Side-chain swaps in a nanobody against SigV

A lone tryptophan stood out among the residues of the binding site, a helical surface on the RNA polymerase sigma factor SigV from Sedimentisphaera. It belonged to a hydrophobic patch, and the rest of the site mixed aromatic rings with polar and charged side chains.

The target sequence was: MKRKTEDSDTKLFLNLVTQNQRLVFRYILSIVPNYSDAEDIYQDTVTSLWEKFDKFERDSSFTAWACVTAKYKALQFIRKSRKSKLVFDDDILELLSGEQDSPELKRINGILKECIDQLQYGFAQLIEMRYQKGWTVKKIASFYGKSIHTIYRRLNNIHLVLLSCIERKM

The starting binder, a nanobody, was: EVQLVESGGGLVQTGGSLRLSCTASGSSRISFVGGWYRQVPGTQYELVAGIIGGRTTYYEDSVKGRFTISRDNAKNTLYLQMNSLKPEDTGMYYCAGFLFKLMTYSWGQGTQVTVSS

In silico complex, binder last:
């Protein structure tokens, strides 16, 4: 159960998200140029950021953290769509096929694969545990025999490396 | 044209209730991160209640237990249920949220809430 000091963290988080909503949504759209999907990815991003906000270091850049999280959520969406090939029904596929496979989507998918492949295996596994398997930082810390602060520091570094990699290649 | 429109304000007695509504016109969706702000006479704007992802809510201490924020995604509407109203709740109440189609954080025109003794 959250205490009264966590309520002030909730207020701070709302202010920070409000200040960055335009930037984060634009960033998602640059990766997934579909408003409906981008809206869903954005909402998932905000939820994920809030779940981890109690561990956010206040001297860190919220903007960088939010953008890295948003890119990871968008990249998860892209990977899931490519793997399953399920999502499009016939009506949506007819709409999209009239415009060809988007060059931006192909480039984003290639950039995603390159940036993830550039991560050290342990870092890629850490991202998978956190964001795909949904493990808590505490559980991840226990798995590696490290402090939760160490895991947050590693995640922050990985997020920044991914952001830098994606921006260089876009 | 897309804008946020508040309704439900008015004059009410101490202890009464009001339900504020906020709707985005023009088919733009409001993000799950939104809120109600108020300006009590002689004060700055303050966040009264916020909602994150449809499940997590924030309430300013003075309204906790009395106000409830909620969202109806099908109607694209943000609500503020205000119960056990007090004279110090008197003020102009504003809905605020991110309008995806406009890619901008927007405020409505506000709705007046007046709580009499």
């Amino acid at each position: 159960m959250k205490r009264k000091t966590e309520d002030s963290d909730t207020k701070l988080f709302l202010n920070l998200v409000t200040q960055n909503q335009r930037l984060v949504f634009r960033y998602i759209l640059s990766i997934v140029p579909n408003y409906s999907d981008a809206e869903d990815i954005y909402q998932d991003t905000v939820t994920s950021l809030w779940e981890k906000f109690d561990k956010f270091e206040r001297d860190s850049s919220f903007t960088a953290w939010a953008c890295v999280t948003a890119k990871y959520k968008a990249l998860q969406f892209i990977r899931k769509s490519r793997k399953s090939k399920l999502v499009f029904d016939d009506d949506i596929l007819e709409l999209l096929s009239g415009e060809q496979d988007s060059p931006e989507l192909k480039r984003i998918n290639g950039i995603l694969k390159e940036c993830i492949d550039q991560l050290q295996y342990g870092f890629a596994q850490l991202i998978e545990m956190r964001y795909q398997k949904g493990w808590t930082v505490k559980k991840i810390a226990s798995f590696y025999g490290k402090s939760i602060h160490t895991i947050y520091r590693r995640l922050n570094n990985i997020h920044l490396v991914l952001l830098s990699c994606i921006e260089r290649k876009m | 044209e897309v804008q946020l429109v508040e309704s439900g304000g008015g004059l009410v007695q101490t202890g009464g209730s009001l339900r504020l509504s906020c709707t985005a016109s023009g088919s733009s969706r409001i993000s799950f991160v939104g809120g109600w702000y108020r300006q009590v006479p002689g004060t700055q704007y303050e966040l009264v209640a916020g909602i994150i992802g449809g499940r997590t809510t924030y309430y300013e201490d003075s309204v906790k237990g009395r106000f409830t924020i909620s969202r109806d995604n099908a109607k694209n509407t943000l609500y503020l249920q205000m119960n056990s109203l007090k004279p110090e709740d008197t003020g102009m109440y504003y809905c605020a949220g991110f309008l995806f189609k406009l890619m901008t954080y927007s405020w409505g025109q506000g709705t007046q809430v007046t709580v009499s003794s």

All structures and binding changes here came from a computational model judging predicted interfaces, and none was measured. Residues are numbered sequentially along each chain, without an antibody scheme. Every swap was made in the binder, within its loops CDR1, CDR2 and CDR3, and each variant was compared with the current lead, the best design up to that point.

The predicted binding outlook for Ile52Thr, Phe98Tyr and Phe100Glu together was strongly negative. Ile52 in CDR2 had rested against the target's Phe13, Leu14 and Trp50, while both CDR3 phenylalanines had touched target Phe25. The variant could not be placed reliably. All three swaps added polarity to hydrophobic contacts, and Glu100 may have been repelled by target Glu39, but their effects could not be separated.

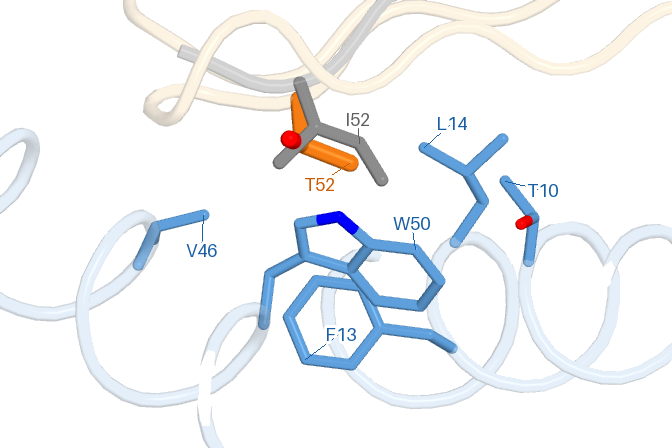
Ile52Thr is overlaid on the earlier pose, with the old side chain gray, the new one orange, and target Thr10, Phe13, Leu14, Val46 and Trp50 blue. Only one of the repeated predictions is pictured each time, with dashes for its possible hydrogen bonds; the text follows the consensus of the predictions, so the two can differ.

Upon Phe100Trp alone, the complex was predicted to form less readily. Phe100 had lain against target Phe25, Glu39 and Tyr42. No dependable pose emerged for the tryptophan variant, so a poor fit of the larger ring was only an inference.

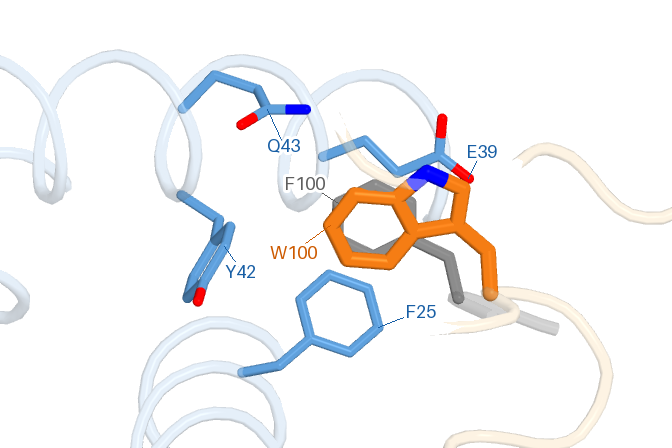
Phe100Trp is overlaid on the earlier pose beside target Phe25, Glu39, Tyr42 and Gln43.

When Thr57Asp, Tyr58Arg and Met103Glu were introduced, the computed verdict for binding was impairment. In CDR2, Thr57 had only grazed target Thr10, whereas Tyr58 had covered Asp7, Thr10 and Lys11. Met103 in CDR3 had leaned on the target's Phe25, Arg26 and Leu29. The new arrangement was uncertain, though charges at those packed positions could have been costly to bury.

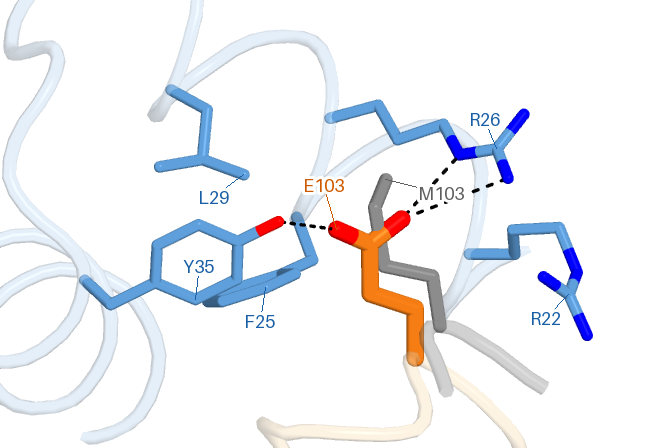
Met103Glu is shown with target Arg22, Phe25, Arg26, Leu29 and Tyr35.

With Arg29Tyr, the binder was expected to bind less avidly. Arg29 in CDR1 had formed a salt bridge with target Glu39, which a neutral tyrosine could not reproduce. That loss was a plausible cause, although there was no trustworthy pose to check it against.

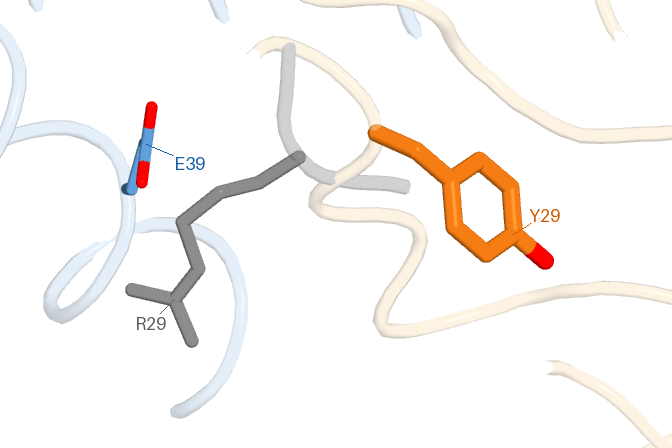
Arg29Tyr is overlaid on the earlier pose next to target Glu39.

With Ile30Thr, Ser31Gly and Val33Thr, the modelled binder held the target about as firmly, and the current lead stayed. Position 30 brushed target Gln43 either way. Gly31 gave up a hydrogen bond to target Gln21, and Thr33 only skimmed target Val17 and Val46, where valine had packed. Meanwhile the binder's Ile52 gained contact with target Thr10, perhaps offsetting these CDR1 losses.

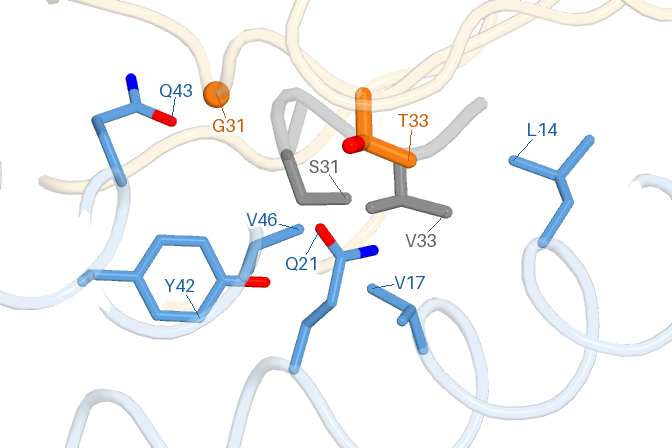
Val33Thr and Ser31Gly are shown with target Leu14, Val17, Gln21, Tyr42, Gln43 and Val46.

Computed against the current lead, Val33Tyr, Tyr58Lys and Phe98Tyr were strongly negative for binding. No reliable pose was found. A tyrosine may have been too large for the space Val33 occupied, and lysine removed the ring lying over target Thr10 and Lys11. Phe98Tyr, beside target Gln21, Arg22 and Phe25, had now appeared in two poor variants, but never alone.

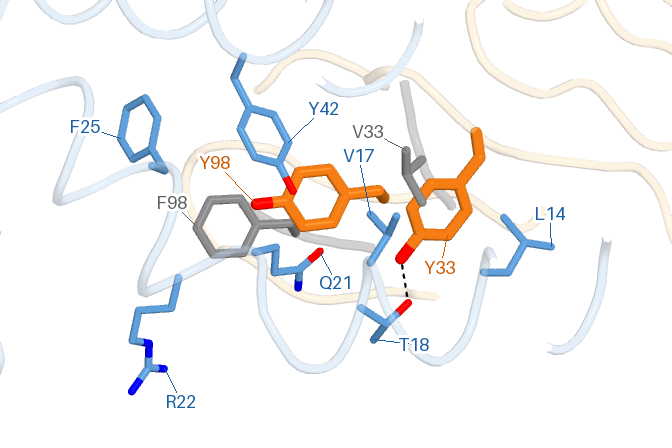
Val33Tyr and Phe98Tyr are shown with target Leu14, Val17, Thr18, Gln21, Arg22, Phe25 and Tyr42.

For Phe32Asn, the predicted binding outlook was strongly positive, and this variant became the current lead. Phe32 in CDR1 had packed against target Gln43 and hydrogen-bonded to it through the binder's backbone. Asn32 kept both contacts and added a hydrogen bond to the backbone of Gln43. A small amide apparently suited this polar spot better than a ring with no hydrogen-bonding group.

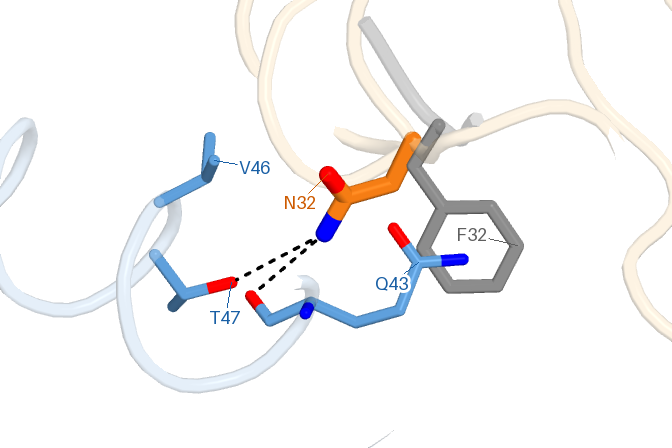
Phe32Asn is shown with target Gln43, Val46 and Thr47.

Upon Lys101Arg, Leu102Gly and Tyr105Thr in CDR3, the complex was predicted to form more readily, and all three joined Asn32 in the current lead. Lys101 had lacked a steady partner, whereas Arg101 lay against target Tyr35 and bonded to it through the binder's backbone. Position 102 made no lasting contact before or after, and Thr105 lost the tyrosine's contact with target Thr18.

The pose also shifted. The binder's framework Tyr37 gained hydrogen bonds to target Asn15 and Thr18, and its Ile30 backbone gained one to Gln43. Ser31 lost its bond to target Gln21, and Arg29 traded its salt bridge with target Glu39 for one with Asp40. The benefit may have come from this reseating, and no single swap could be credited.

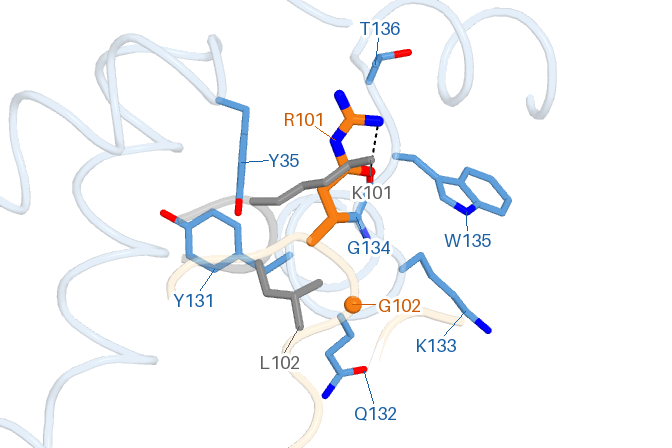
Lys101Arg and Leu102Gly are shown with target Tyr35 and Tyr131 through Thr136, with the old binder overlaid on the new pose.

When Met103Glu was introduced alone, the computed verdict was impaired binding. Met103 had made a backbone hydrogen bond to target Arg22, but Glu103 hardly reached that residue. An acid near an arginine might have looked attractive, yet no salt bridge appeared, and the lost bond probably mattered more.

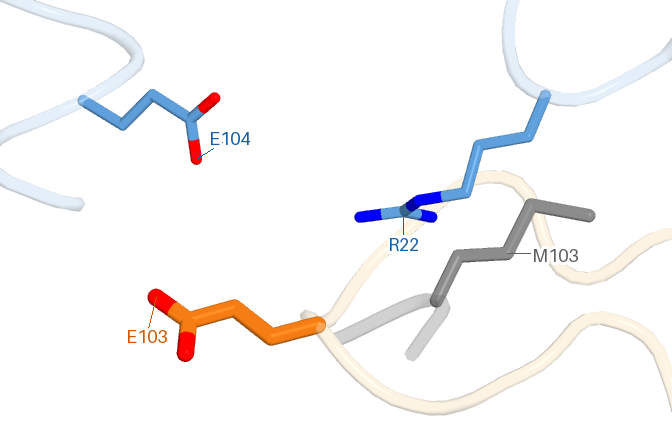
Met103Glu is shown with target Arg22 and Glu104, with the old binder overlaid on the new pose.

With Tyr58Phe, Leu99Phe and Gly102Leu, the binder was expected to bind far less avidly. Leu99 in CDR3 had nestled among target Gln21, Phe25, Glu39 and Tyr42, whereas Phe99 found no stable contact. Phe58 kept target Thr10 and Lys11 but lost Leu14. The pose moved, breaking the hydrogen bonds from binder Ile30 and Tyr37. Excess bulk at 99 was one possible cause, and a less flexible loop at 102 another.

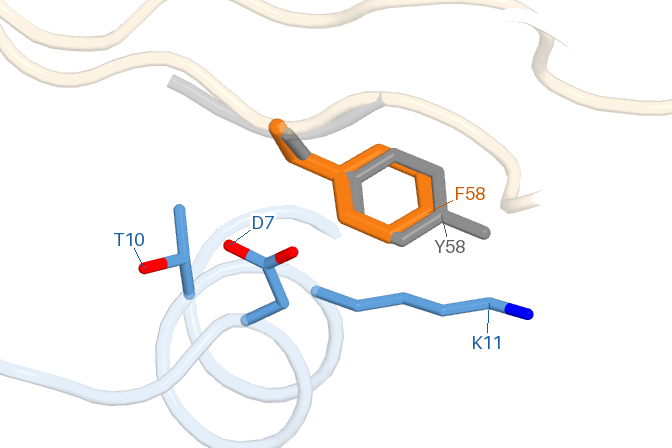
Tyr58Phe is shown with target Asp7, Thr10 and Lys11, with the old binder overlaid on the new pose.

With Tyr58Asp, Leu99Val and Thr104Phe, the modelled binder held the target far less firmly. Its placement was unresolved, leaving only chemical guesses. Asp58 replaced a packing ring with an acid near target Asp7, Val99 shortened a well-seated side chain, and Phe104 added bulk where threonine had just grazed target Arg22.

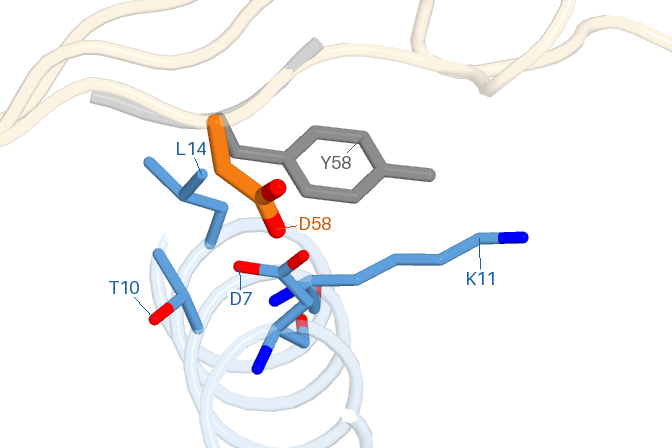
Tyr58Asp is overlaid on the earlier pose beside target Asp7, Thr10, Lys11 and Leu14.

Computed against the current lead, Gly97Gln was negative for binding. Either residue at this CDR3 position only brushed target Gln21, but the pose changed. Binder Phe98 gained packing against target Gln21 and Arg22 while losing its backbone bond to Gln21, and binder Tyr37 let go of Thr18. Adding a side chain seemed to disturb how its neighbours sat.

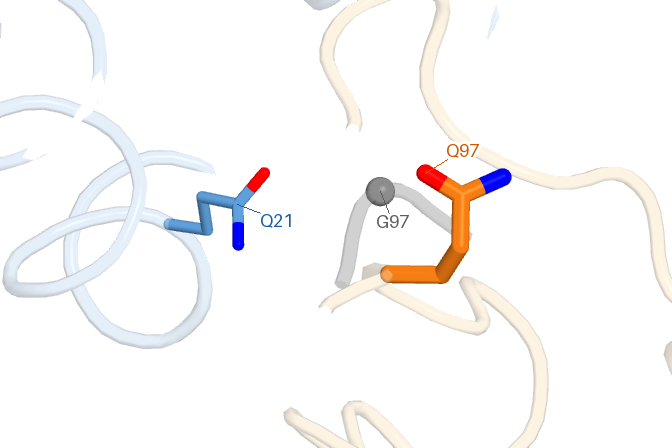
Gly97Gln is shown with target Gln21.

The predicted binding outlook for Gly102Ser was negative. Neither residue had a steady target partner, so direct contacts did not explain it. The binder shifted, regaining the Arg29 salt bridge to target Glu39 but losing the bonds from Ile30 to target Gln43 and from Tyr37 to target Thr18. Glycine may have allowed a loop shape that serine, and earlier leucine, disfavored.

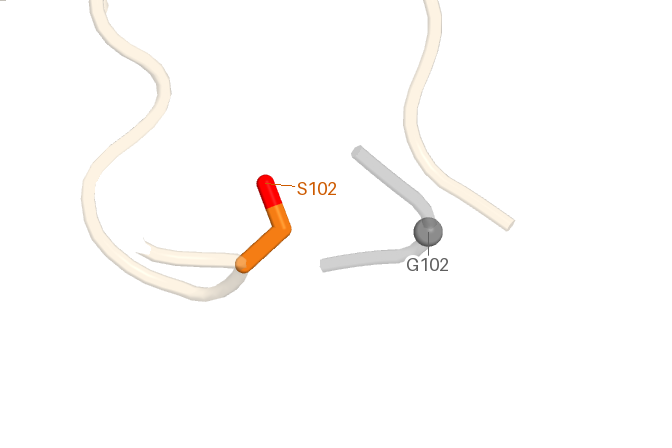
Gly102Ser is shown with the old binder overlaid on the new pose and no target residue near enough to draw.

Upon Ser31Trp, the complex was predicted to form much less readily. Ser31 had lightly touched target Gln21, Tyr42 and Gln43, and tryptophan packed against the first two. Elsewhere, however, binder Val33, Tyr58 and Leu99 lost their packing with target Val17, Leu14 and Tyr42, respectively. The large ring may have propped the interface apart.

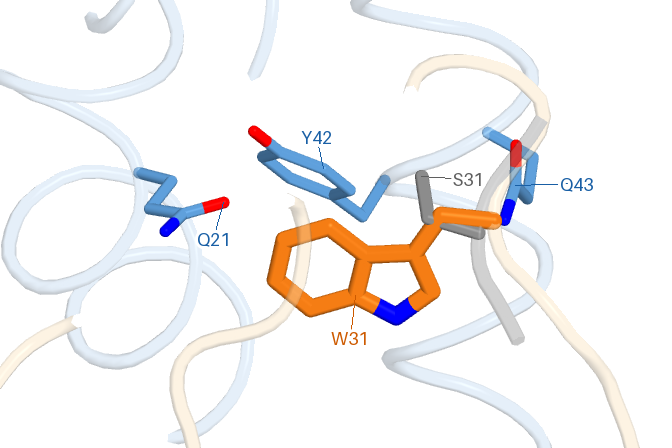
Ser31Trp is shown with target Gln21, Tyr42 and Gln43.

When Arg29His, Leu99Arg and Arg101Asp were introduced, the computed verdict for binding was severe impairment. His29 lost the salt bridge to target Asp40, and Arg99 kept only a glancing contact with target Gln21, although Asp101 still lay against target Tyr35. New contacts from binder Ser28 and Phe100 did not compensate. The lost charge pair and the lost leucine packing could both have contributed.

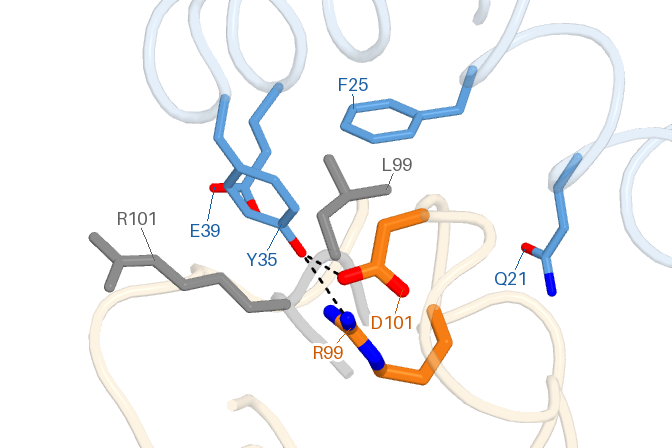
Arg101Asp and Leu99Arg are shown with target Gln21, Phe25, Tyr35 and Glu39, with the old binder overlaid on the new pose.

The best design overall carried Phe32Asn, Lys101Arg, Leu102Gly and Tyr105Thr. It ranked far above the start in predicted binding, and its interface was modelled with moderate confidence.

Its sequence was: EVQLVESGGGLVQTGGSLRLSCTASGSSRISNVGGWYRQVPGTQYELVAGIIGGRTTYYEDSVKGRFTISRDNAKNTLYLQMNSLKPEDTGMYYCAGFLFRGMTTSWGQGTQVTVSS

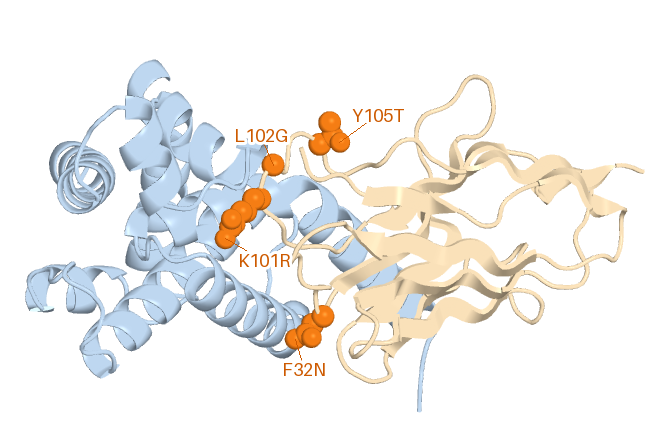
The whole final complex is shown with the target pale blue, the binder pale orange and the side chains that differ from the start as orange spheres.

Taken together, the predictions favored a binder with hydrophobic side chains on the target's nonpolar patches and hydrogen bonds around them. Binder Val33 and Ile52 covered the patch containing target Trp50, Tyr58 lay over target Thr10, Lys11 and Leu14, and Leu99 sat against target Phe25 and Tyr42, although these positions were only varied in combinations. The clearest preference was for asparagine over phenylalanine at 32, where it finally bonded to target Gln43 and Thr47. The favored design also had Arg29 by the target's acidic pair, Arg101 on target Tyr35, and Tyr37 within reach of target Asn15 and Thr18.

Single swaps supported keeping Phe100, Met103, a small residue at 31, and glycine at 97 and 102. The predictions argued against extra bulk at 31 or 100, an acid at 103 and, less certainly, charged side chains at 58 or 99.